The target is a VOC family protein from an unclassified Mesorhizobium.

Target sequence: MPVTVGAHHLTLFTHDMDRFIRFYGEIFDAETKFDLSEPGPGGGTLRHSLIDVGGGFALHPFQMPEPTGYEDGSMQMGKRGHIDHLALKVDDEERLQEVRRRLVKAGASDGTITDFGASVL

Starting minibinder: GKKTYYLRSANAKFRLEFDDDTNILTTETLIQPSDDPGVWVSVKQKVPAELKEDGSVEADFAILGRVRNKKTGKIELIVLVFNVYLN

Modelled complex:
């Protein structure tokens, strides 16, 4: 039995906070608890927000400048410190179909539902 | 034209192909479910993506799935969200 009771929040980076908030809000009805700008390193501002995605779990994105000068051909996904993806649970089939409809409308899915088989969790 | 990106993580392999004539990202994701080595699930989708001024490609896409919890026997419903920035 783990001594922990689940995740509280996850801190990550985005290049476009408005796009980030809109995506989670429109697809999942995620609630933005705050959206603030604070003084950052080097005298600029550092925007961050807290987005409730349900189940007592939140996303805590910080807005970073759009990257420039990255190594040729490299992707952010799969690099050290990069989060590959986030899996969110949905309570029932009716809610899954609603999320599916919203994802298709947003162009973020073709609507396919994949059977992954059995999980060891 | 078209530009292809390859990625690998602990339980996924990706082939992403962006077509700058249509702004469509074709995603092919090979996902190894949980701890079952040698079992890979292939998911292929076409999603719109944004070509940035510096040539980077930004997209949000998701994979909807069902998985059986071995301990409870119940089907769990999940949405895998990918927020990618390719350059």
């Amino acid at each position: 039995m783990p001594v922990t009771v689940g995740a509280h929040h996850l801190t990550l980076f985005t290049h476009d906070m408005d796009r980030f908030i809109r995506f989670y809000g429109e697809i999942f009805d995620a609630e933005t608890k705050f959206d603030l700008s604070e003084p950052g390193p080097g005298g600029g501002t550092l925007r961050h927000s807290l987005i409730d995605v349900g189940g007592g779990f939140a996303l805590h994105p910080f807005q970073m400048p759009e990257p420039t000068g990255y190594e040729d051909g490299s992707m952010q996904m799969g690099k050290r410190g990069h989060i590959d993806h986030l899996a969110l649970k949905v309570d029932d089939e009716e809610r899954l179909q609603e999320v599916r409809r919203r994802l298709v409308k947003a162009g973020a899915s073709d609507g396919t539902i994949t059977d992954f088989g059995a999980s060891v969790l | 034209g078209k530009k292809t990106y390859y990625l690998r993580s602990a339980n996924a392999k990706f082939r992403l192909e962006f077509d700058d004539d249509t702004n469509i990202l074709t995603t092919e994701t090979l996902i190894q479910p949980s701890d079952d080595p040698g079992v890979w699930v292939s998911v292929k989708q076409k999603v719109p993506a944004e070509l940035k001024e510096d040539g980077s490609v930004e997209a949000d896409f998701a994979i909807l799935g069902r998985v059986r919890n071995k301990k409870t026997g119940k089907i769990e419903l999940i949405v895998l969200v990918f927020n990618v920035y390719l350059n």

All structures and binding outcomes described here were predicted computationally; none was measured.

## Variant 1

The starting binder, the current lead at this point, received Val47 to Ser and Arg66 to Leu. Val47 had rested on target Gly107 and Ala108, while Arg66 had formed a salt bridge with target Glu93. Predicted binding was weaker. Ser47 only grazed its neighbours, and Leu66 kept its backbone hydrogen bonds but lost the bridge. Either loss, or both together, may have mattered.

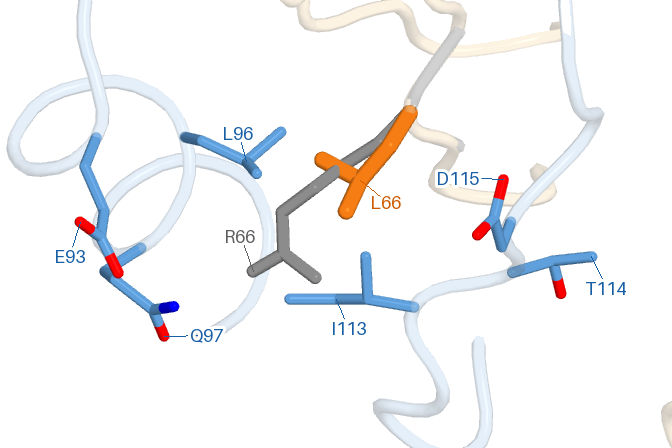
Arg66 to Leu near target Glu93 and Ile113, with the old side chain gray, the new one orange and target residues blue. Each close-up shows one of several predicted models, with close polar atoms joined by dashes; a bond that most other predictions lack is treated as absent in the text.

## Variant 2

Binder Tyr5 to Arg replaced a loop residue lying against target Met75, and Glu58 to Arg replaced a salt-bridge partner of target Arg19. The prediction was essentially unchanged. Arg5 found no lasting contact. Arg58 sat near the like-charged Arg19 but paired with target Glu66, which possibly compensated.

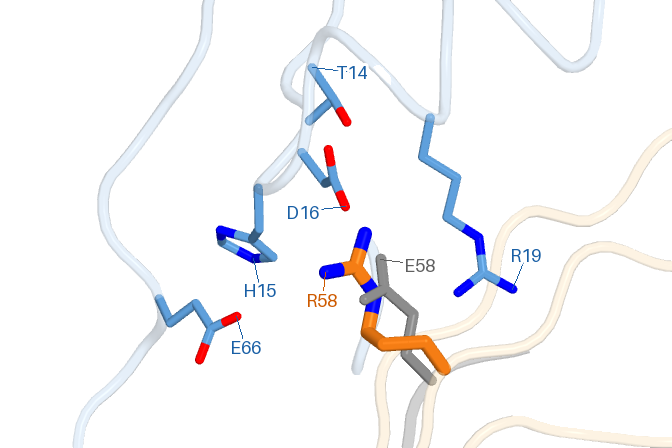
Glu58 to Arg near target Arg19 and Glu66.

## Variant 3

The binder substitutions were Leu64 to Arg and Val84 to Leu. Leu64 had nestled among target Leu96, Arg100, Leu103 and Ile113; Val84 had touched target Met77. The variant came out far behind in the prediction and could not be placed reliably on the target. A positive charge in a largely nonpolar pocket beside Arg100 was the likelier cause, though it was not tested alone.

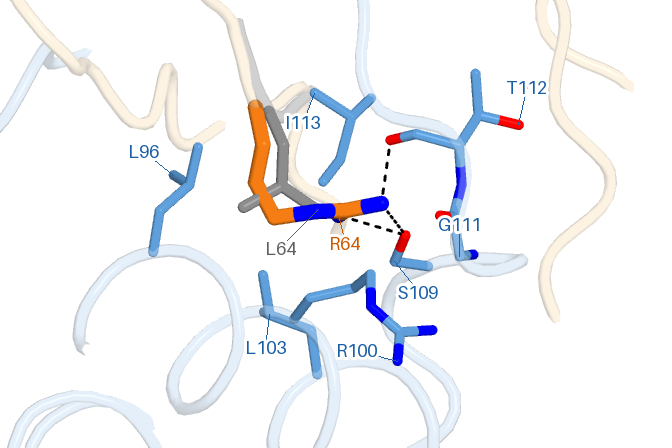
Leu64 to Arg among target Leu96, Arg100, Leu103 and Ile113.

## Variant 4

Binder Asp35 to Trp changed a loop residue that brushed target Val120, and Ala62 to Trp changed a strand residue set against target Leu103. The predicted effect was strongly negative. Trp35 reached target Ala118 and Ser119, and Trp62 added contacts with Phe23, Tyr24 and Phe28, but other binder residues lost their hold on Met77 and Arg19. The large ring at 62 probably crowded a tight space.

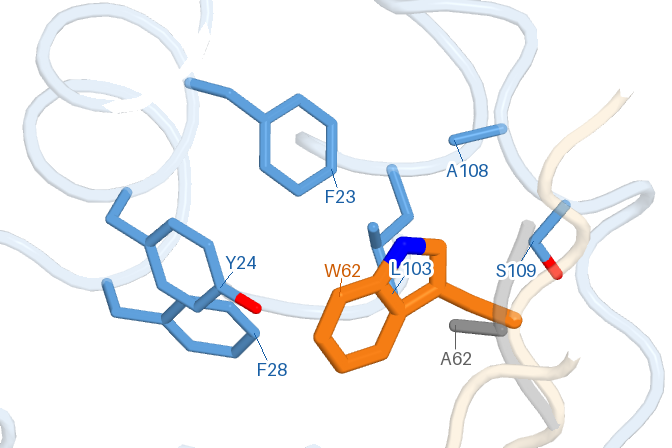
Ala62 to Trp beside target Phe23, Tyr24, Phe28 and Leu103.

## Variant 5

This variant combined Ser9 to Asn, in a binder loop just within reach of target Asp84, with Leu80 to Phe, on a strand lying against target His85, Ala87 and Phe116. It was predicted to bind better and became the current lead, carrying both substitutions forward. Asn9 hydrogen-bonded to Asp84, and Phe80 kept the leucine's partners. The longer polar side chain, a ring suited to aromatic neighbours, or both could explain the gain.

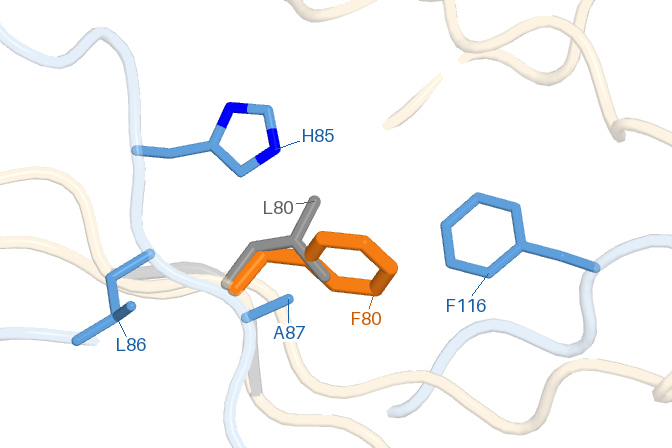
Leu80 to Phe beside target His85, Ala87 and Phe116.

## Variant 6

Binder Lys44 to Glu was paired with Val81 to Asp. Lys44 had skimmed target Asp110, whereas Val81 had sat against target Phe23, Tyr24 and Phe28. Predicted binding was much weaker. Glu44 remained peripheral. Asp81 hydrogen-bonded to Tyr24 but left both phenylalanines, suggesting that this aromatic patch accommodated a charge poorly.

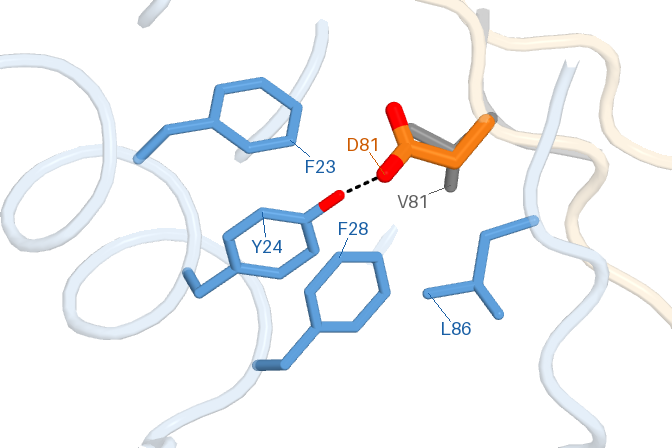
Val81 to Asp near target Phe23, Tyr24 and Phe28.

## Variant 7

The binder received Pro33 to Leu, at a loop position without steady contact, and Val43 to Leu, where valine had touched target Thr114 and Phe116. The variant came out level with the current lead in the prediction. Leu33 picked up Phe116 while Leu43 let go of it, so the changes may have cancelled.

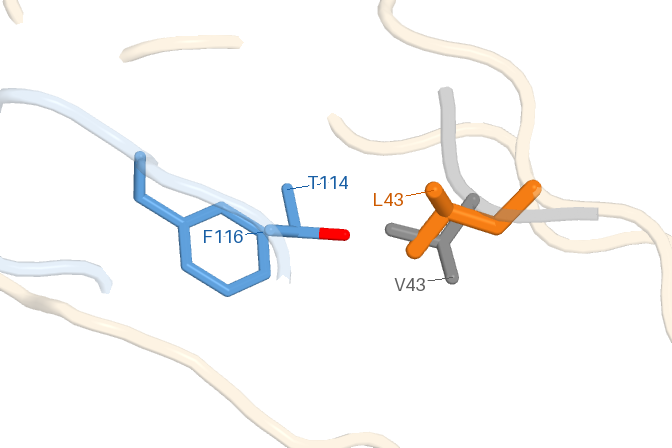
Val43 to Leu near target Thr114 and Phe116.

## Variant 8

Binder Phe82 to Arg replaced a ring resting on target Asp84 and His85, and Asn87 to Asp altered the terminal residue, which grazed target Thr68. The predicted effect was neutral. Arg82 kept both neighbours and formed a salt bridge with Asp84, while Asp87 stayed marginal. Binder contacts lost at target Tyr24 and Ala108 may have offset the new bridge.

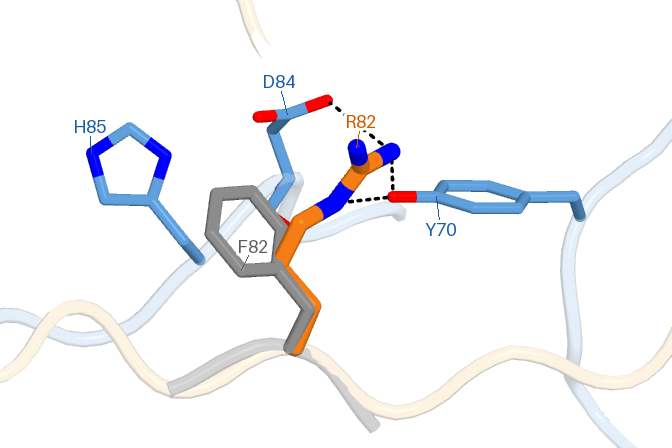
Phe82 to Arg beside target Asp84 and His85.

## Variant 9

Next came Phe14 to Tyr and Asp60 to Tyr. Binder Phe14 had touched target Asp84; Asp60 had paired with target Arg19 and contacted Phe23. Predicted binding was about the same. Tyr14 shifted to target Ile83, and Tyr60 lay against Arg19 and Phe23, where its ring may have made up for the missing salt bridge.

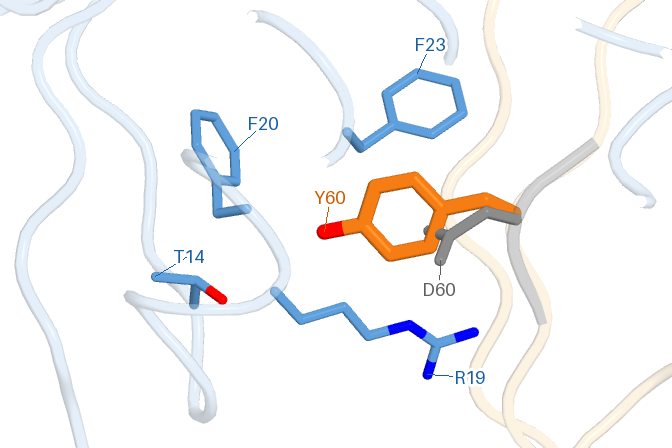
Asp60 to Tyr beside target Arg19 and Phe23.

## Variant 10

Arg66 to Gln and Glu76 to Arg changed binder residues that had formed salt bridges, the former with target Glu93 and Asp115, the latter with target Lys89. The variant was predicted to bind worse. Gln66 kept its backbone hydrogen bonds, but Arg76 only brushed target Leu121 and all those bridges disappeared. Their combined loss was a plausible cause.

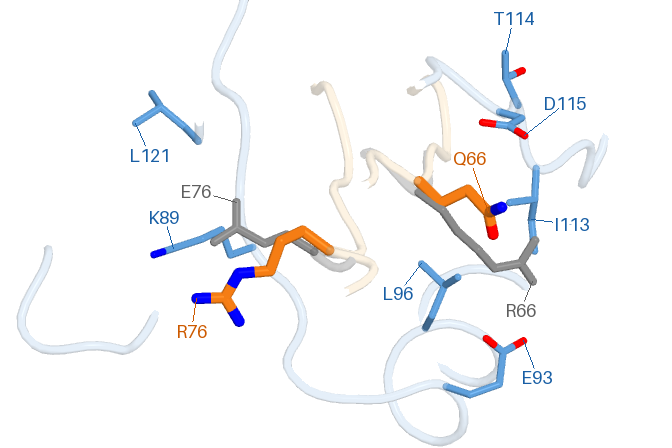
Arg66 to Gln and Glu76 to Arg near target Lys89, Glu93 and Asp115.

## Variant 11

Binder Phe61 to Val, at a position skimming target Ala108, accompanied Val81 to Asn, facing target Phe23, Tyr24 and Phe28. The prediction hardly moved. Val61 remained marginal, while Asn81 kept both phenylalanines and added a hydrogen bond to the backbone of target Leu86. Since Asn and Asp are similar in size, this pointed to charge as the problem in variant 6.

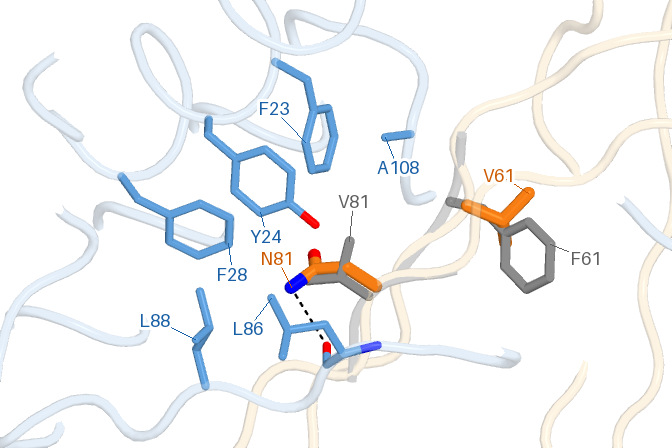
Val81 to Asn and Phe61 to Val near target Phe23, Phe28, Leu86 and Ala108.

## Variant 12

The substitutions were Val41 to Asp and Ala62 to Phe. Binder Val41 had leaned on target Phe116, and Ala62 had touched target Leu103 and hydrogen-bonded backbone to backbone with Ala108. The variant fell far behind in the prediction. Asp41 left Phe116; Phe62 reached target Phe23 but lost the backbone bond. Bulk at 62 again seemed to disturb the fit, although Asp41 may have contributed.

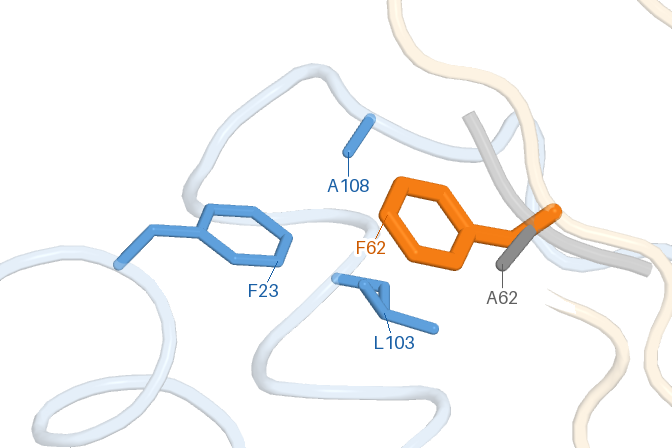
Ala62 to Phe among target Phe23, Leu103 and Ala108.

## Variant 13

Binder Glu58 to Leu removed an acid that had bonded to target His15 and Arg19, and Ile78 to Val shortened a side chain touching target Ala87. Predicted binding held steady. Leu58 rested on target Asp16 and Arg19, and Val78 kept Ala87. As in variant 2, the acid at 58 looked dispensable, perhaps because binder Glu50 and Asp60 also paired with Arg19.

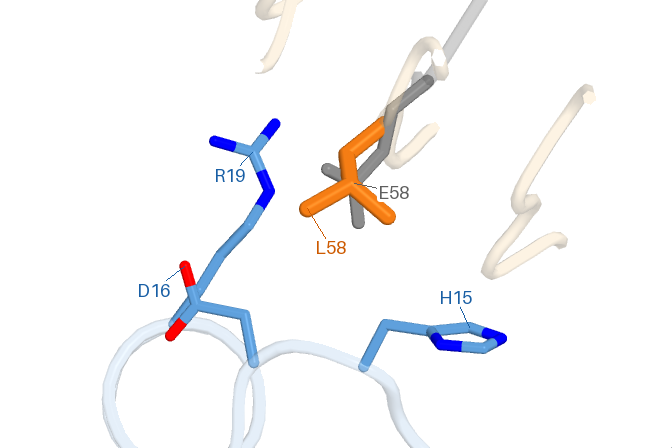
Glu58 to Leu near target His15, Asp16 and Arg19.

## Variant 14

Leu77 to Tyr and Ile78 to Phe enlarged adjacent binder strand residues. Leu77 had touched target Val90, Asp92 and Leu96, and Ile78 had touched target Ala87. The variant was predicted to bind about as well as the current lead. Tyr77 reached target Glu93 while keeping its backbone bond to Val90, and Phe78 moved onto Lys89. There was apparently room for both rings.

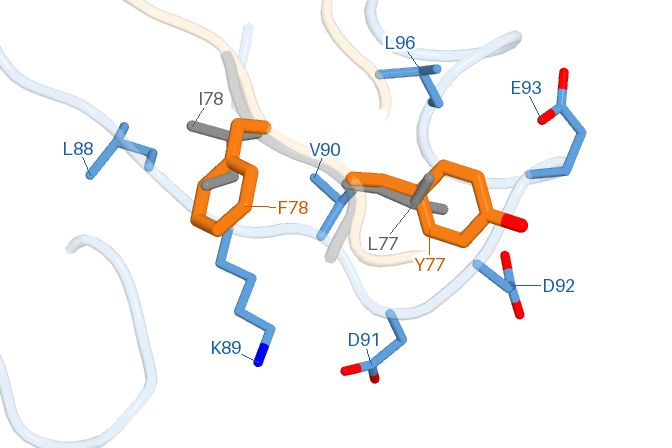
Leu77 to Tyr and Ile78 to Phe near target Lys89, Val90, Glu93 and Leu96.

## Variant 15

The binder received Gln45 to Asn and Tyr85 to Arg. Gln45 had hydrogen-bonded to the backbone of target Asp110, and Tyr85 had lain against target His15 and Pro67. The predicted effect was negative. The shorter Asn45 lost its bond, and Arg85 left His15 while forming a salt bridge with target Glu66. That bridge apparently did not repay the losses.

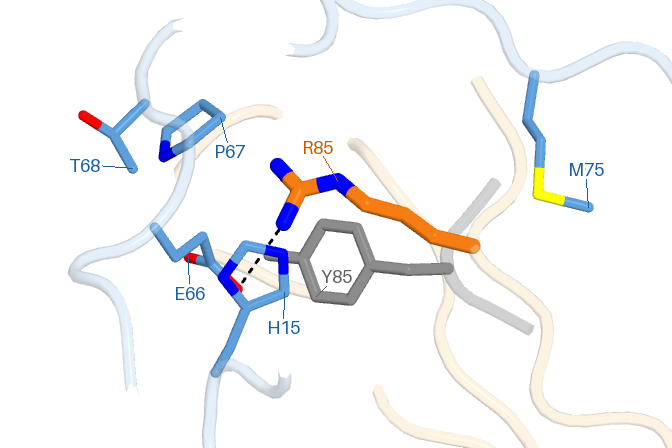
Tyr85 to Arg near target His15, Glu66 and Pro67.

## Variant 16

Binder Ala10 to Pro changed a loop residue with no lasting target contact, and Pro48 to Asn changed a strand residue touching target Gly107. The variant came out ahead in the prediction and became the current lead, with both substitutions retained. Asn48 formed a backbone hydrogen bond with Gly107, plausibly because it supplied the amide hydrogen that proline lacks. Pro10 stayed off the target but might have helped by stiffening its loop.

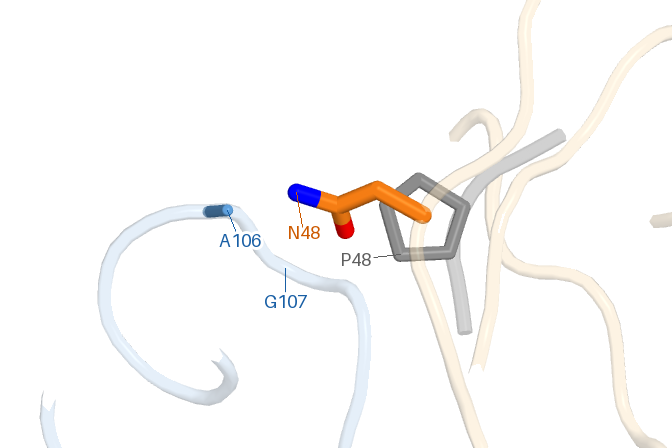
Pro48 to Asn beside target Ala106 and Gly107.

## Variant 17

Leu64 to Met was combined with Val79 to Phe. Binder Leu64 had contacted target Arg100, Leu103 and Ile113, and Val79 had contacted target Phe28 and Val99. Predicted binding was comparable to the current lead's. Both replacements kept those partners, with Met64 adding target Gly111 and Phe79 adding Val90, Leu96 and Leu103. These sites seemed to accept other nonpolar side chains without rewarding extra contact.

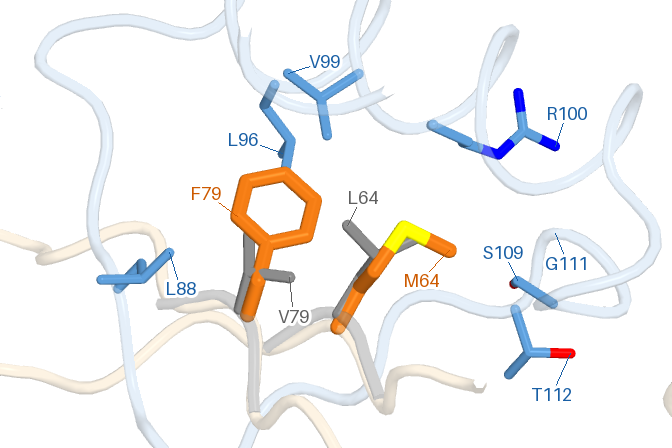
Val79 to Phe and Leu64 to Met near target Leu96, Val99 and Arg100.

## Variant 18

Binder Ala62 to Glu, against target Leu103, came with Ile63 to Leu, against target Phe116. The variant was predicted to bind far worse. Leu63 kept its partner, while Glu62 put a carboxylate against target Phe23 and Leu103. A longer, charged side chain probably fitted this nonpolar space badly. Every substitution at 62 had coincided with a large predicted loss, though none was tested alone.

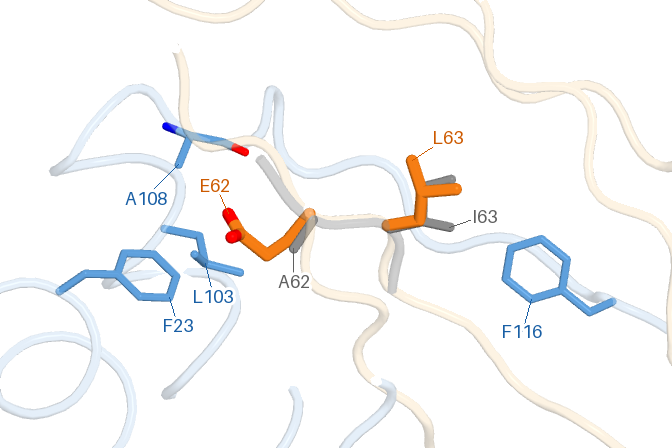
Ala62 to Glu and Ile63 to Leu near target Phe23, Leu103 and Phe116.

## Variant 19

The binder substitutions were Pro33 to Gly and Arg66 to His. Pro33 had touched target Phe116 and hydrogen-bonded through its backbone to Ser119; Arg66 had paired with target Glu93. The predicted effect was negligible. Gly33 made only glancing contact, and His66 lost the salt bridge but kept target Ile113 and its backbone bonds. The Glu93 bridge therefore looked nonessential, suggesting that variants 1 and 10 suffered from their other substitution or from the particular replacement at 66.

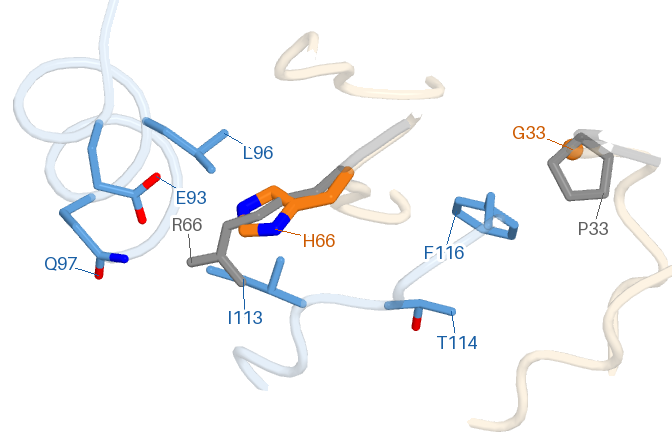
Arg66 to His and Pro33 to Gly near target Glu93, Ile113 and Phe116.

## The resulting design

The best design was variant 16, carrying Ser9 to Asn, Ala10 to Pro, Pro48 to Asn and Leu80 to Phe. It was predicted to bind far better than the starting binder, with a confidently modelled interface.

Final sequence: GKKTYYLRNPNAKFRLEFDDDTNILTTETLIQPSDDPGVWVSVKQKVNAELKEDGSVEADFAILGRVRNKKTGKIELIVFVFNVYLN

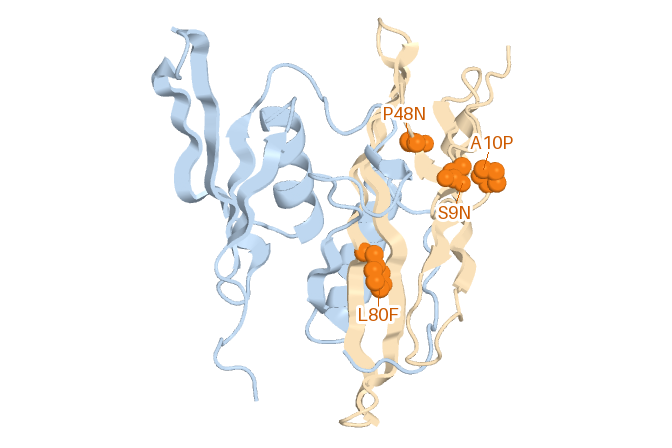
The final complex, with the target pale blue, the binder pale orange and side chains that differ from the start as orange spheres.

## What the target wants

The predictions favored backbone pairing along two binder strands: residues 62 to 68 with target Ala108 and the stretch from Thr114 to Ser119, and residues 77, 79 and 81 with target Val90, Leu88 and Leu86. Between them, they favored a small Ala at binder position 62, nonpolar side chains at 64 and 79, and an uncharged one at 81, facing target Phe23, Phe28 and Leu103 and their neighbours. Nonpolar cover for target Phe116, including binder Val41, Ile63 and Phe80, also appeared worth keeping.

At the edges, the favored binder residues were Asn9 with Phe80 and Pro10 with Asn48, each supported only as a pair, along with Gln45, Val47, Glu76 and Tyr85, whose individual contributions remained unresolved. Single salt bridges at 58, 60 and 66 could be given up without predicted loss, and new ones brought no evident gain. The clearest things to avoid, by these predictions, were bulk at 62 and charge at 62, 64 or 81.